# A helical minibinder against Heliobacteriaceae DprA

A loop arginine, with a charged tip for pairing and a long stem for packing, marked the binding site on the target, the putative DNA processing protein DprA from Heliobacteriaceae. None of these binders was made or tested; all structures and binding effects were predicted.

Target sequence: MTHPPALSERDSWIALSALPGIGPRRFYALLGHFGTARNAWLAADERWDGVAGLSRQGWERTLQARRRADRVTVLLRRLTQGDIAAVLLIDEQYPALLRSIPDPPPVLYVRGKLTAEDESAFAIVGTRKPSAYGVKACAAIARDLAQHGRTVVSGMARGIDGIAHQSALEAGGRTIAVLAGGVDVIYPPEHGKLASRIVEQGALVSEYPPGKRPEPGTFPVRNRIISGLSNGVIVVEAGEKSGALITADQALEQGRDVFAVPGPITLPQSIGTNRLIQQGAKLVITVEDILDEVQRQLTLPLSAPAHSSDEQLSENRLSSDQSEAERRILEILDWEPRSADELAARLGLSGSEVAAALTLLELKGRVQMERGGGFVAV

Starting binder, 68 residues: MSELTEEEKEEIAEYRKFLEESRALLEKLLQSDNPRERKYAEHMLPEVTEDLEYYVALEKNPDAYRKR

Predicted starting complex, target first:
């Protein structure tokens, strides 16, 4: 009989999220069922039956990987090298915009540095084969965003993505590349030097652990993080069928703005962008069209004023257990709606602590946001 | 000046193979019962095909690599 090694709650989050077959939805279902990641990590195989609608046999591949634990041990050891950080949903440094999407990654792997300035980020996406016009338009928009202190987010693909990153860097700005594999697995091959420069002036980020090679199925999953990190998505050029249009759709589902650069009706690379404009995307002539439109459309549904409450209450706070914060919130909540601000005040918690706890409780199915922004127990 | 290093040649070949595998998977997904998978394949297959053509051409004429 083999069983997994005991881990801290933090290491259990990382370990559980790295098991095969566990995406965000299944991860949060396991947390809801077992209460903590550590409890899920240590639970007997039989107790997984029925979680997230899967039989014990449906979990077998995942459970076999948990029993072996060798890849988790390698992962945790790799993270001790310090050049790649694991940022958990519950960590204060987890990007607030990303926390608010429907399926936030439980763990975000970061090579380089995320900063508070990134909260004003915009994504630039587009075709892998831009026209000469598209190259110039992308470079100008990325440069101008960077010069206004806005982090440029993209996927480091060939074409528009690469131009956006390079132009932001050349303007002295920050840029974040969202990868569909581990942050140490660089693709396409010609972007190795670009990746190194991004690490110096921004970050490579991924939902996938170090060493994970990209797969065709990881690219659409990755795109939700490009839009999820961003106040809006700018599509510079896209043909009629383009992955950039998938990212634009995801932005709309996340309540983020969509901007598009217009082009000649005879240019194949402008078909997708012109259609986005017809569908209500904002036409971009200059960076001012982007900056004037910006409003944080989705703060966390939890409405926690993280920085203002956190600073005024931080000296009085004891170190808090995330499970304890969740439990205390559940003790207060019933069917009468209560705001996140009210919960923070009653419990003596920072806005960020309450926001993280409420987000997690909602993902676990234990609380629900009502119309008007209050929360109730489910 | 236009020559690829041996390391660069290996990286390009590995990525080309990945693109070939990706194209094969996307071609299967065009016939999937899942409409989300079909939409994904419809949008990604032209781009993967174009990338594959680019890297095949790059292997034949390395000057294209330097332009990115």
């Amino acid at each position: 009989m083999t069983h997994p090694p005991a881990l801290s709650e933090r290491d259990s989050w990382i370990a559980l999220s790295a098991l095969p077959g566990i995406g965000p939805r299944r991860f949060y279902a396991l947390l809801g069922h077992f209460g903590t990641a550590r409890n899920a990590w240590l639970a007997a195989d039989e107790r997984w039956d029925g979680v997230a609608g899967l039989s014990r046999q449906g979990w077998e591949r995942t459970l076999q990987a948990r029993r072996r634990a060798d890849r988790v041990t390698v992962l945790l050891r790799r993270l001790t090298q310090g050049d790649i950080a694991a940022v958990l949903l519950i960590d204060e440094q987890y990007p607030a915009l990303l926390r608010s999407i429907p399926d936030p990654p439980p763990v975000l792997y970061v090579r380089g540095k995320l900063t508070a300035e990134d909260e004003s980020a915009f994504a630039i996406v587009g075709t892998r084969k831009p026209s000469a016009y598209g190259v110039k338009a992308c470079a100008a928009i990325a440069r101008d965003l960077a010069q206004h202190g806005r982090t440029v987010v993209s996927g480091m693909a060939r074409g528009i993505d690469g131009i956006a990153h390079q132009s932001a860097l050349e303007a002295g700005g920050r840029t974040i590349a969202v990868l569909a594999g581990g942050v140490d697995v660089i693709y396409p091959p010609e972007h190795g030097k670009l990746a190194s420069r991004i690490v110096e002036q921004g970050a490579l980020v991924s939902e996938y652990p170090p060493g994970k090679r990209p797969e065709p199925g990881t690219f659409p999953v990755r795109n939700r993080i490009i839009s999820g990190l961003s106040n809006g998505v700018i599509v510079v050029e896209a043909g009629e069928k383009s992955g950039a249009l998938i990212t634009a759709d995801q932005a709309l589902e996340q309540g983020r703005d969509v901007f598009a650069v217009p082009g000649p009706i005879t240019l194949p690379q402008s078909i997708g962008t012109n259609r986005l404009i017809q569908q209500g995307a904002k036409l971009v002539i200059t960076v001012e069209d982007i900056l004037d439109e910006v409003q944080r459309q989705l703060t966390l549904p939890l409405s926690a004023p993280a920085h203002s409450s956190d600073e005024q209450l931080s000296e009085n706070r004891l170190s808090s257990d995330q499970s304890e914060a969740e439990r205390r919130i559940l003790e207060i909540l019933d069917w009468e709606p209560r705001s996140a601000d009210e919960l923070a005040a009653r419990l003596g918690l920072s806005g960020s602590e309450v926001a993280a706890a409420l987000t997690l409780l909602e993902l676990k199915g234990r609380v629900q946001m009502e119309r008007g922004g209050g929360f109730v127990a489910v | 000046m236009s020559e690829l290093t041996e390391e660069e040649k290996e990286e390009i070949a590995e990525y080309r193979k990945f693109l070939e595998e990706s194209r094969a998977l996307l071609e299967k997904l065009l016939q999937s019962d899942n409409p989300r998978e079909r939409k994904y394949a419809e949008h990604m297959l032209p781009e993967v095909t174009e990338d594959l053509e680019y890297y095949v051409a790059l292997e034949k004429n390395p000057d294209a690599y330097r332009k990115r």

In the starting model, binder helix 1 lay against the target's proline-rich loops, while helix 2 ran past target R128, K129, R158 and K241. Each trial changed the incumbent, the best binder up to that point.

## The proline-rich loops

Trial 1 made F18->A in helix 1, where the phenylalanine had rested against target P214, E215, P216 and F219. The variant was predicted to bind more weakly and was dropped. It could not be placed reliably on the target, probably because a methyl group could not cover the surface that the ring had buried.

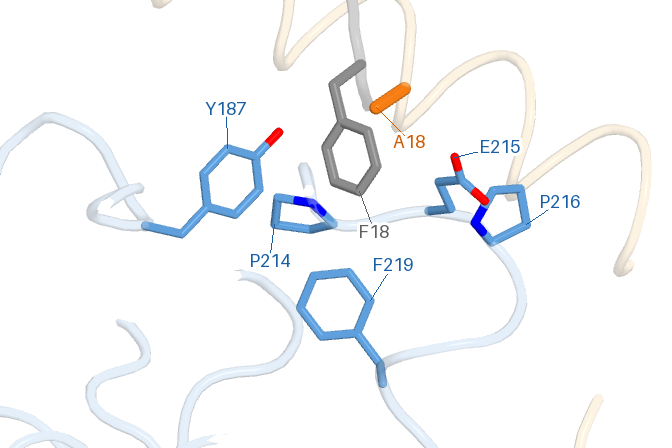
F18->A near target P214, P216 and F219, with the old side chain gray, the new one orange and target residues blue. These views use one predicted model apiece and draw its polar contacts as dashes; the text counts only contacts that most of the models share.

Trial 2 combined E14->P + Y15->F + M44->F + D51->A. Binder Y15 had lain against target Y187, P188 and P189, and D51 had formed salt bridges with target R128 and R158. E14 had only grazed target R213, and M44 target R128 and G243. The set was predicted to be severely damaging and was discarded. No dependable complex emerged. Proline in a helix and the lost salt bridges were plausible causes, though neither was isolated.

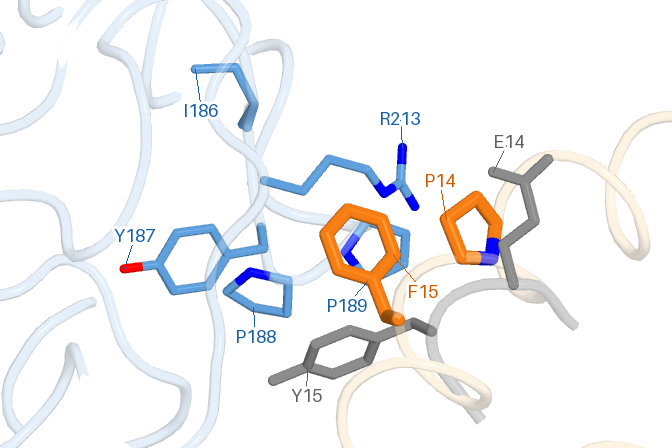
Y15->F and E14->P near target Y187, P189 and R213, with the variant overlaid on the earlier pose.

## The arginine patch

In trial 3, E11->Q + E47->D, binder E11 had contacted target P189, while E47 in helix 2 had hydrogen-bonded to target S242 and the G243 backbone. Predicted to bind more tightly, this design became the incumbent. Q11 stayed on P189. D47 gave up S242, kept the G243 bond and settled against target R128, and binder H43 gained a backbone hydrogen bond with G243. The shorter acid may have seated the helix better, but Q11 could also have contributed.

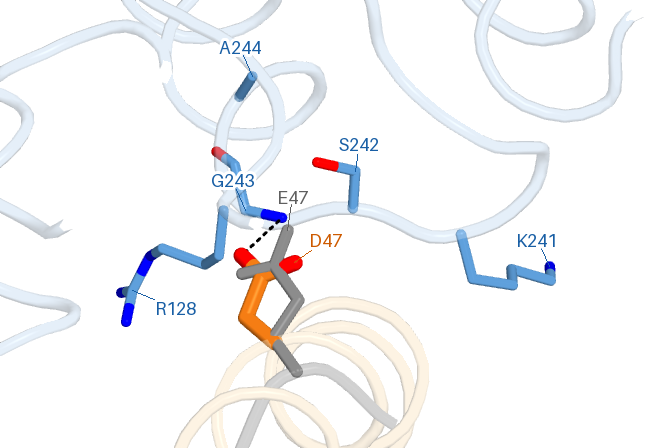
E47->D beside target R128, S242 and G243.

Trial 4, D51->S, replaced the helix 2 aspartate that leaned on target R128 and paired with its charge and that of R158. The change was predicted to impair binding, so D51 stayed. Serine scarcely reached either arginine, suggesting that a small neutral group could not stand in for the carboxylate.

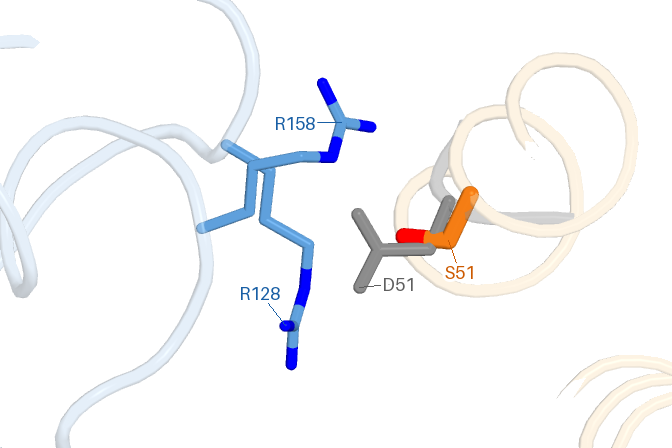
D51->S beside target R128 and R158.

Trial 5 changed the same arginine-bridging residue with D51->N. This variant was predicted to bind far more weakly and was set aside. Asparagine still lay against target R128 and hydrogen-bonded to R158, while binder D47 picked up a salt bridge with R128. Since asparagine has nearly the shape of aspartate, charge was probably what mattered. The contacts did not explain why it fared worse than serine.

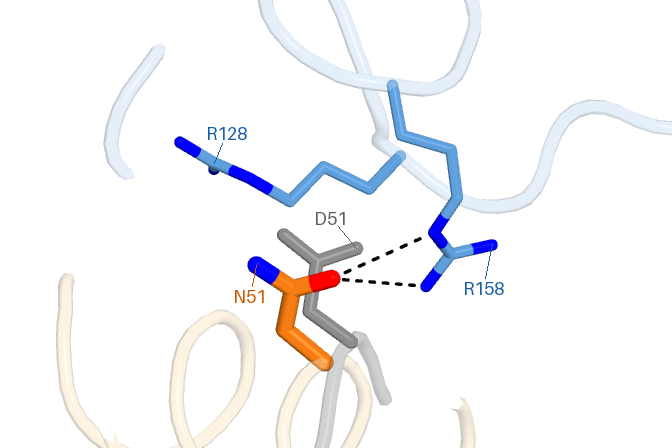
D51->N beside target R128 and R158.

## The Y187 loop and the flanking lysines

Trial 6 paired Y15->M + E42->P. Binder Y15 had covered target Y187, P188 and P189, and E42 had made a salt bridge with target K241. The pair was predicted to be tolerated, with binding about unchanged, and the incumbent stood. M15 retained Y187 and P189, whereas P42 hardly met K241. New contacts, including a salt bridge from binder R36 to target E253, may have offset the losses.

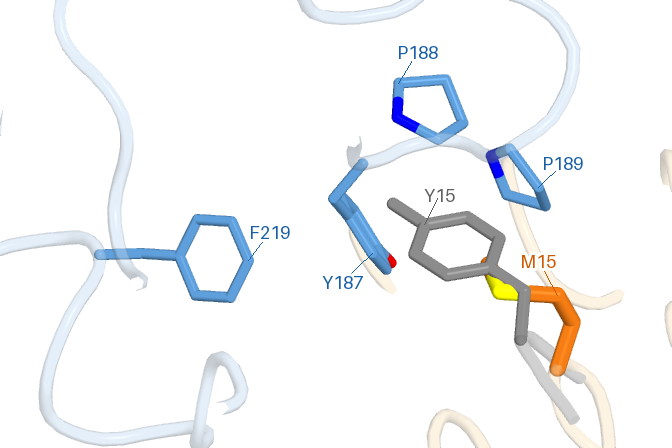
Y15->M against target Y187, P188 and P189.

Trial 7 introduced Q11->R + E50->D + V56->P + R68->G. Binder Q11 had touched target P189, and E50 had formed a salt bridge with target K129; V56 and R68 had no lasting target contact. The combination was predicted to be advantageous and was carried forward. R11 remained on P189, and D50 only brushed target K129 and R158. Binder G68 made a backbone hydrogen bond to target H191, Y65 bonded to the target's P189 backbone, L58 met target E190, and F18 reached target Y187. This broader contact perhaps outweighed the lost salt bridge, though no single change could be credited.

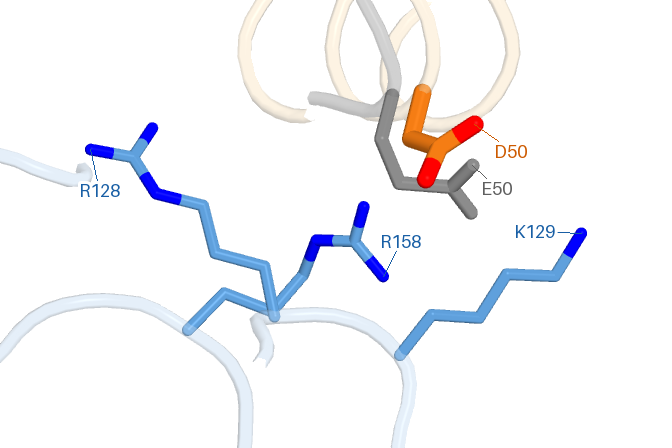
E50->D near target R128, K129 and R158.

Trial 8, Y15->L + E42->I, again replaced the ring on target Y187, P188 and P189 and the acid paired with target K241. It was predicted to impair binding greatly and was not kept. L15 touched Y187 and P189, and I42 lay against K241, but binder L58 and Y65 lost their hold on target E190 and P189. Because trial 6 had tolerated replacing both residues, the cause may have been these branched side chains or the newer incumbent's arrangement.

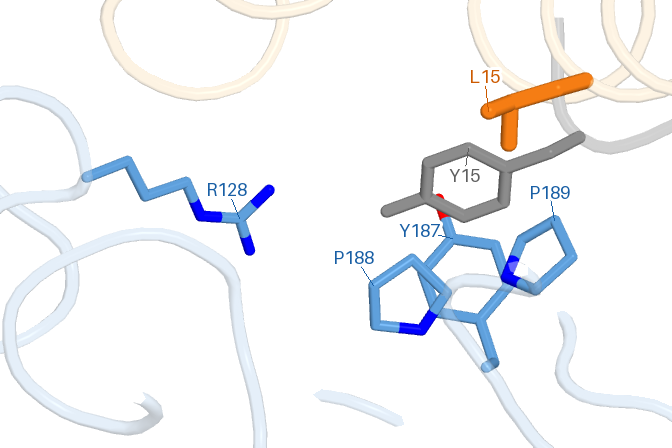
Y15->L against target Y187, P188 and P189.

## The G243 and P216 loops

Trial 9 made D47->Y at the binder aspartate that sat against target R128 and bonded to the G243 backbone. The change was predicted to be highly damaging, leaving the incumbent in place. No reliable binding arrangement was found; a bulky neutral ring probably did not fit where either acid had.

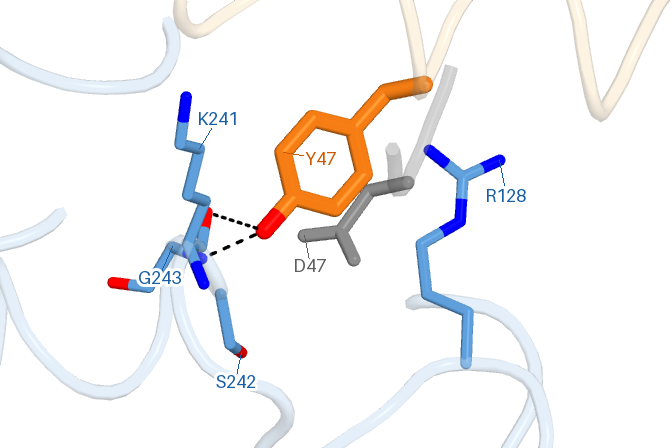
D47->Y among target R128, S242 and G243.

Trial 10 brought together E14->P + F18->R + E21->K + Y54->R. Binder E14 had paired with target R213, F18 had nestled among target Y187, P214, E215, P216 and F219, E21 had skimmed target P216, and Y54 had rested on target R158. The variant was predicted to bind much more weakly and was rejected. Its placement was uncertain. Helix distortion, loss of aromatic packing and added positive charge near a basic surface could each have contributed.

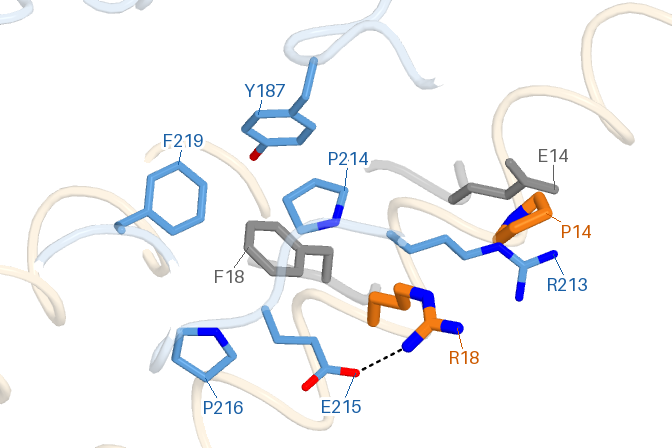
F18->R and E14->P near target Y187, R213, P216 and F219.

## The rim around P189 and E190

Trial 11 was E14->Q + E21->L + E42->S + Y65->H. Binder E14 and E42 had made salt bridges with target R213 and K241, and E21 had lightly touched target P216. Y65, in helix 3, had lain on target P189 and E190 and bonded to the P189 backbone. Together the changes were predicted to impair binding, and none was retained. Both salt bridges disappeared, L21 remained marginal, and H65 found no stable partner. These losses probably outweighed gains elsewhere, such as binder P46 meeting K241.

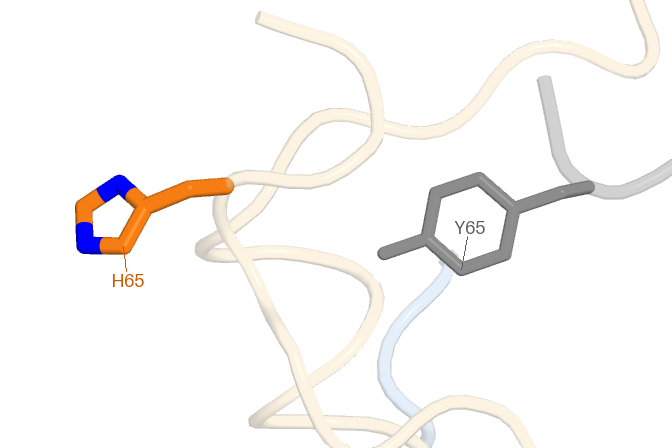
Y65->H, with the old binder overlaid on the new pose and no target residue near enough to draw.

Trial 12, Y55->M, replaced a helix 2 tyrosine that had touched and hydrogen-bonded to target E190. It was predicted to improve binding, giving a new incumbent. M55 made no persistent target contact, and the hydrogen bonds from binder Y65 and G68 were lost. However, binder D47 gained a salt bridge with target R128, D50 came against that arginine, and P46 met target K241. Removing the ring may have let helix 2 settle toward the arginine patch.

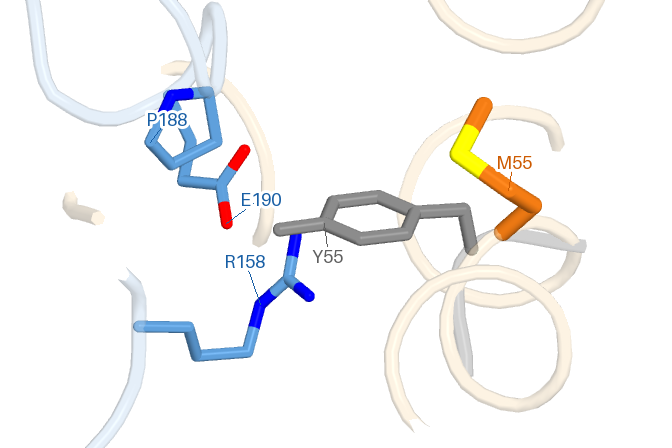
Y55->M near target R158, P188 and E190.

## The aspartates facing R128

In trial 13, E14->L + D51->A replaced the binder acids paired with target R213 and with target R128 and R158, respectively. The pair was predicted to be very damaging and was discarded. The complex could not be modelled with confidence. Losing D51 was a likely cause, given trials 4 and 5, but the part played by L14 was unresolved.

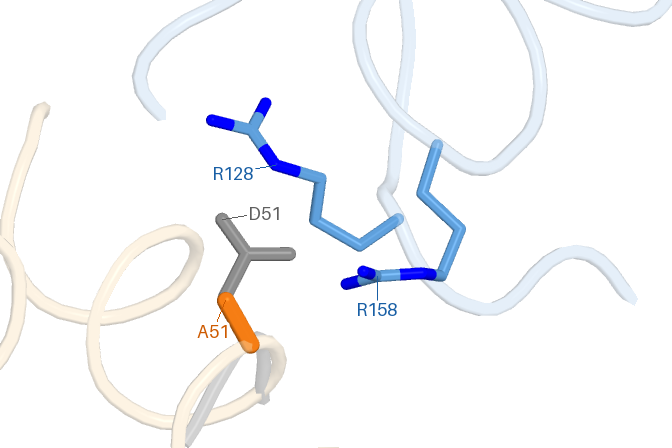
D51->A beside target R128 and R158, with the variant overlaid on the earlier pose.

Trial 14 repeated D47->Y, now on an aspartate that had a salt bridge with target R128 as well as its bond to the G243 backbone. Again the variant was predicted to bind far more weakly, and D47 stayed. It had no trustworthy placement, consistent with crowding and loss of charge.

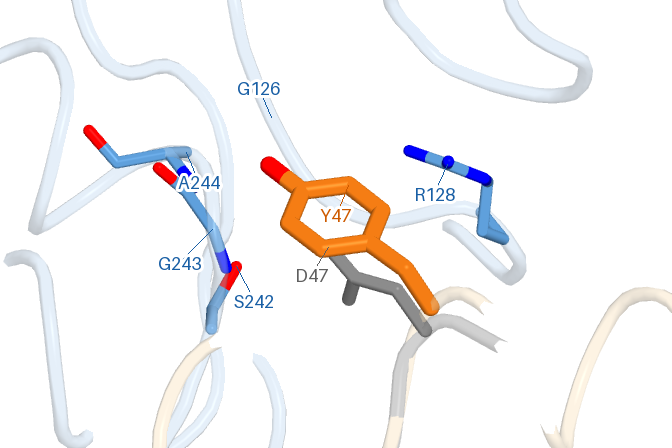
D47->Y near target R128, S242 and G243, with the variant overlaid on the earlier pose.

## The whole interface

The best design came from trial 12 and carried E11->R + E47->D + E50->D + Y55->M + V56->P + R68->G relative to the start. It was predicted to bind far more tightly than the starting binder, with a confidently modelled interface.

Final binder: MSELTEEEKERIAEYRKFLEESRALLEKLLQSDNPRERKYAEHMLPDVTDDLEYMPALEKNPDAYRKG

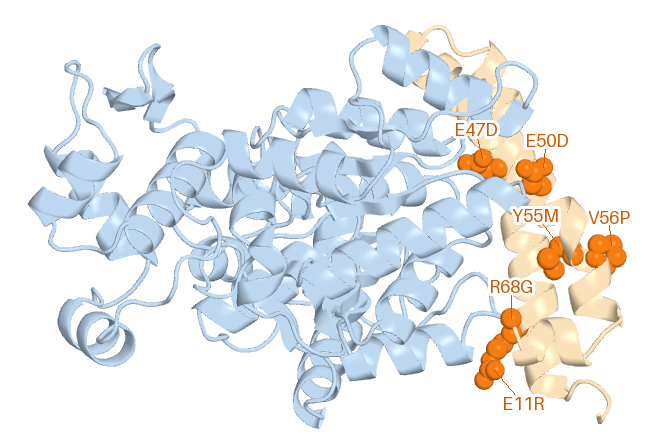
The final complex, with the target pale blue, the binder pale orange and side chains that differ from the start as orange spheres.

The predictions favored an acidic face on binder helix 2, with D51 bridging target R128 and R158, and D47 between R128 and the G243 backbone. On helix 1 they favored a large nonpolar side chain, F18, against the target's P216 loop and F219.

Binder Y15 and the salt bridges from E14 and E42 appeared to support this core, although none was changed alone and Y15 and E42 could be replaced together in one combination. At binder position 55, methionine was preferred to tyrosine despite giving up a hydrogen bond. The predictions argued against a neutral residue at 51, a bulky ring at 47 or a truncated side chain at 18 and, less directly, against proline at 14.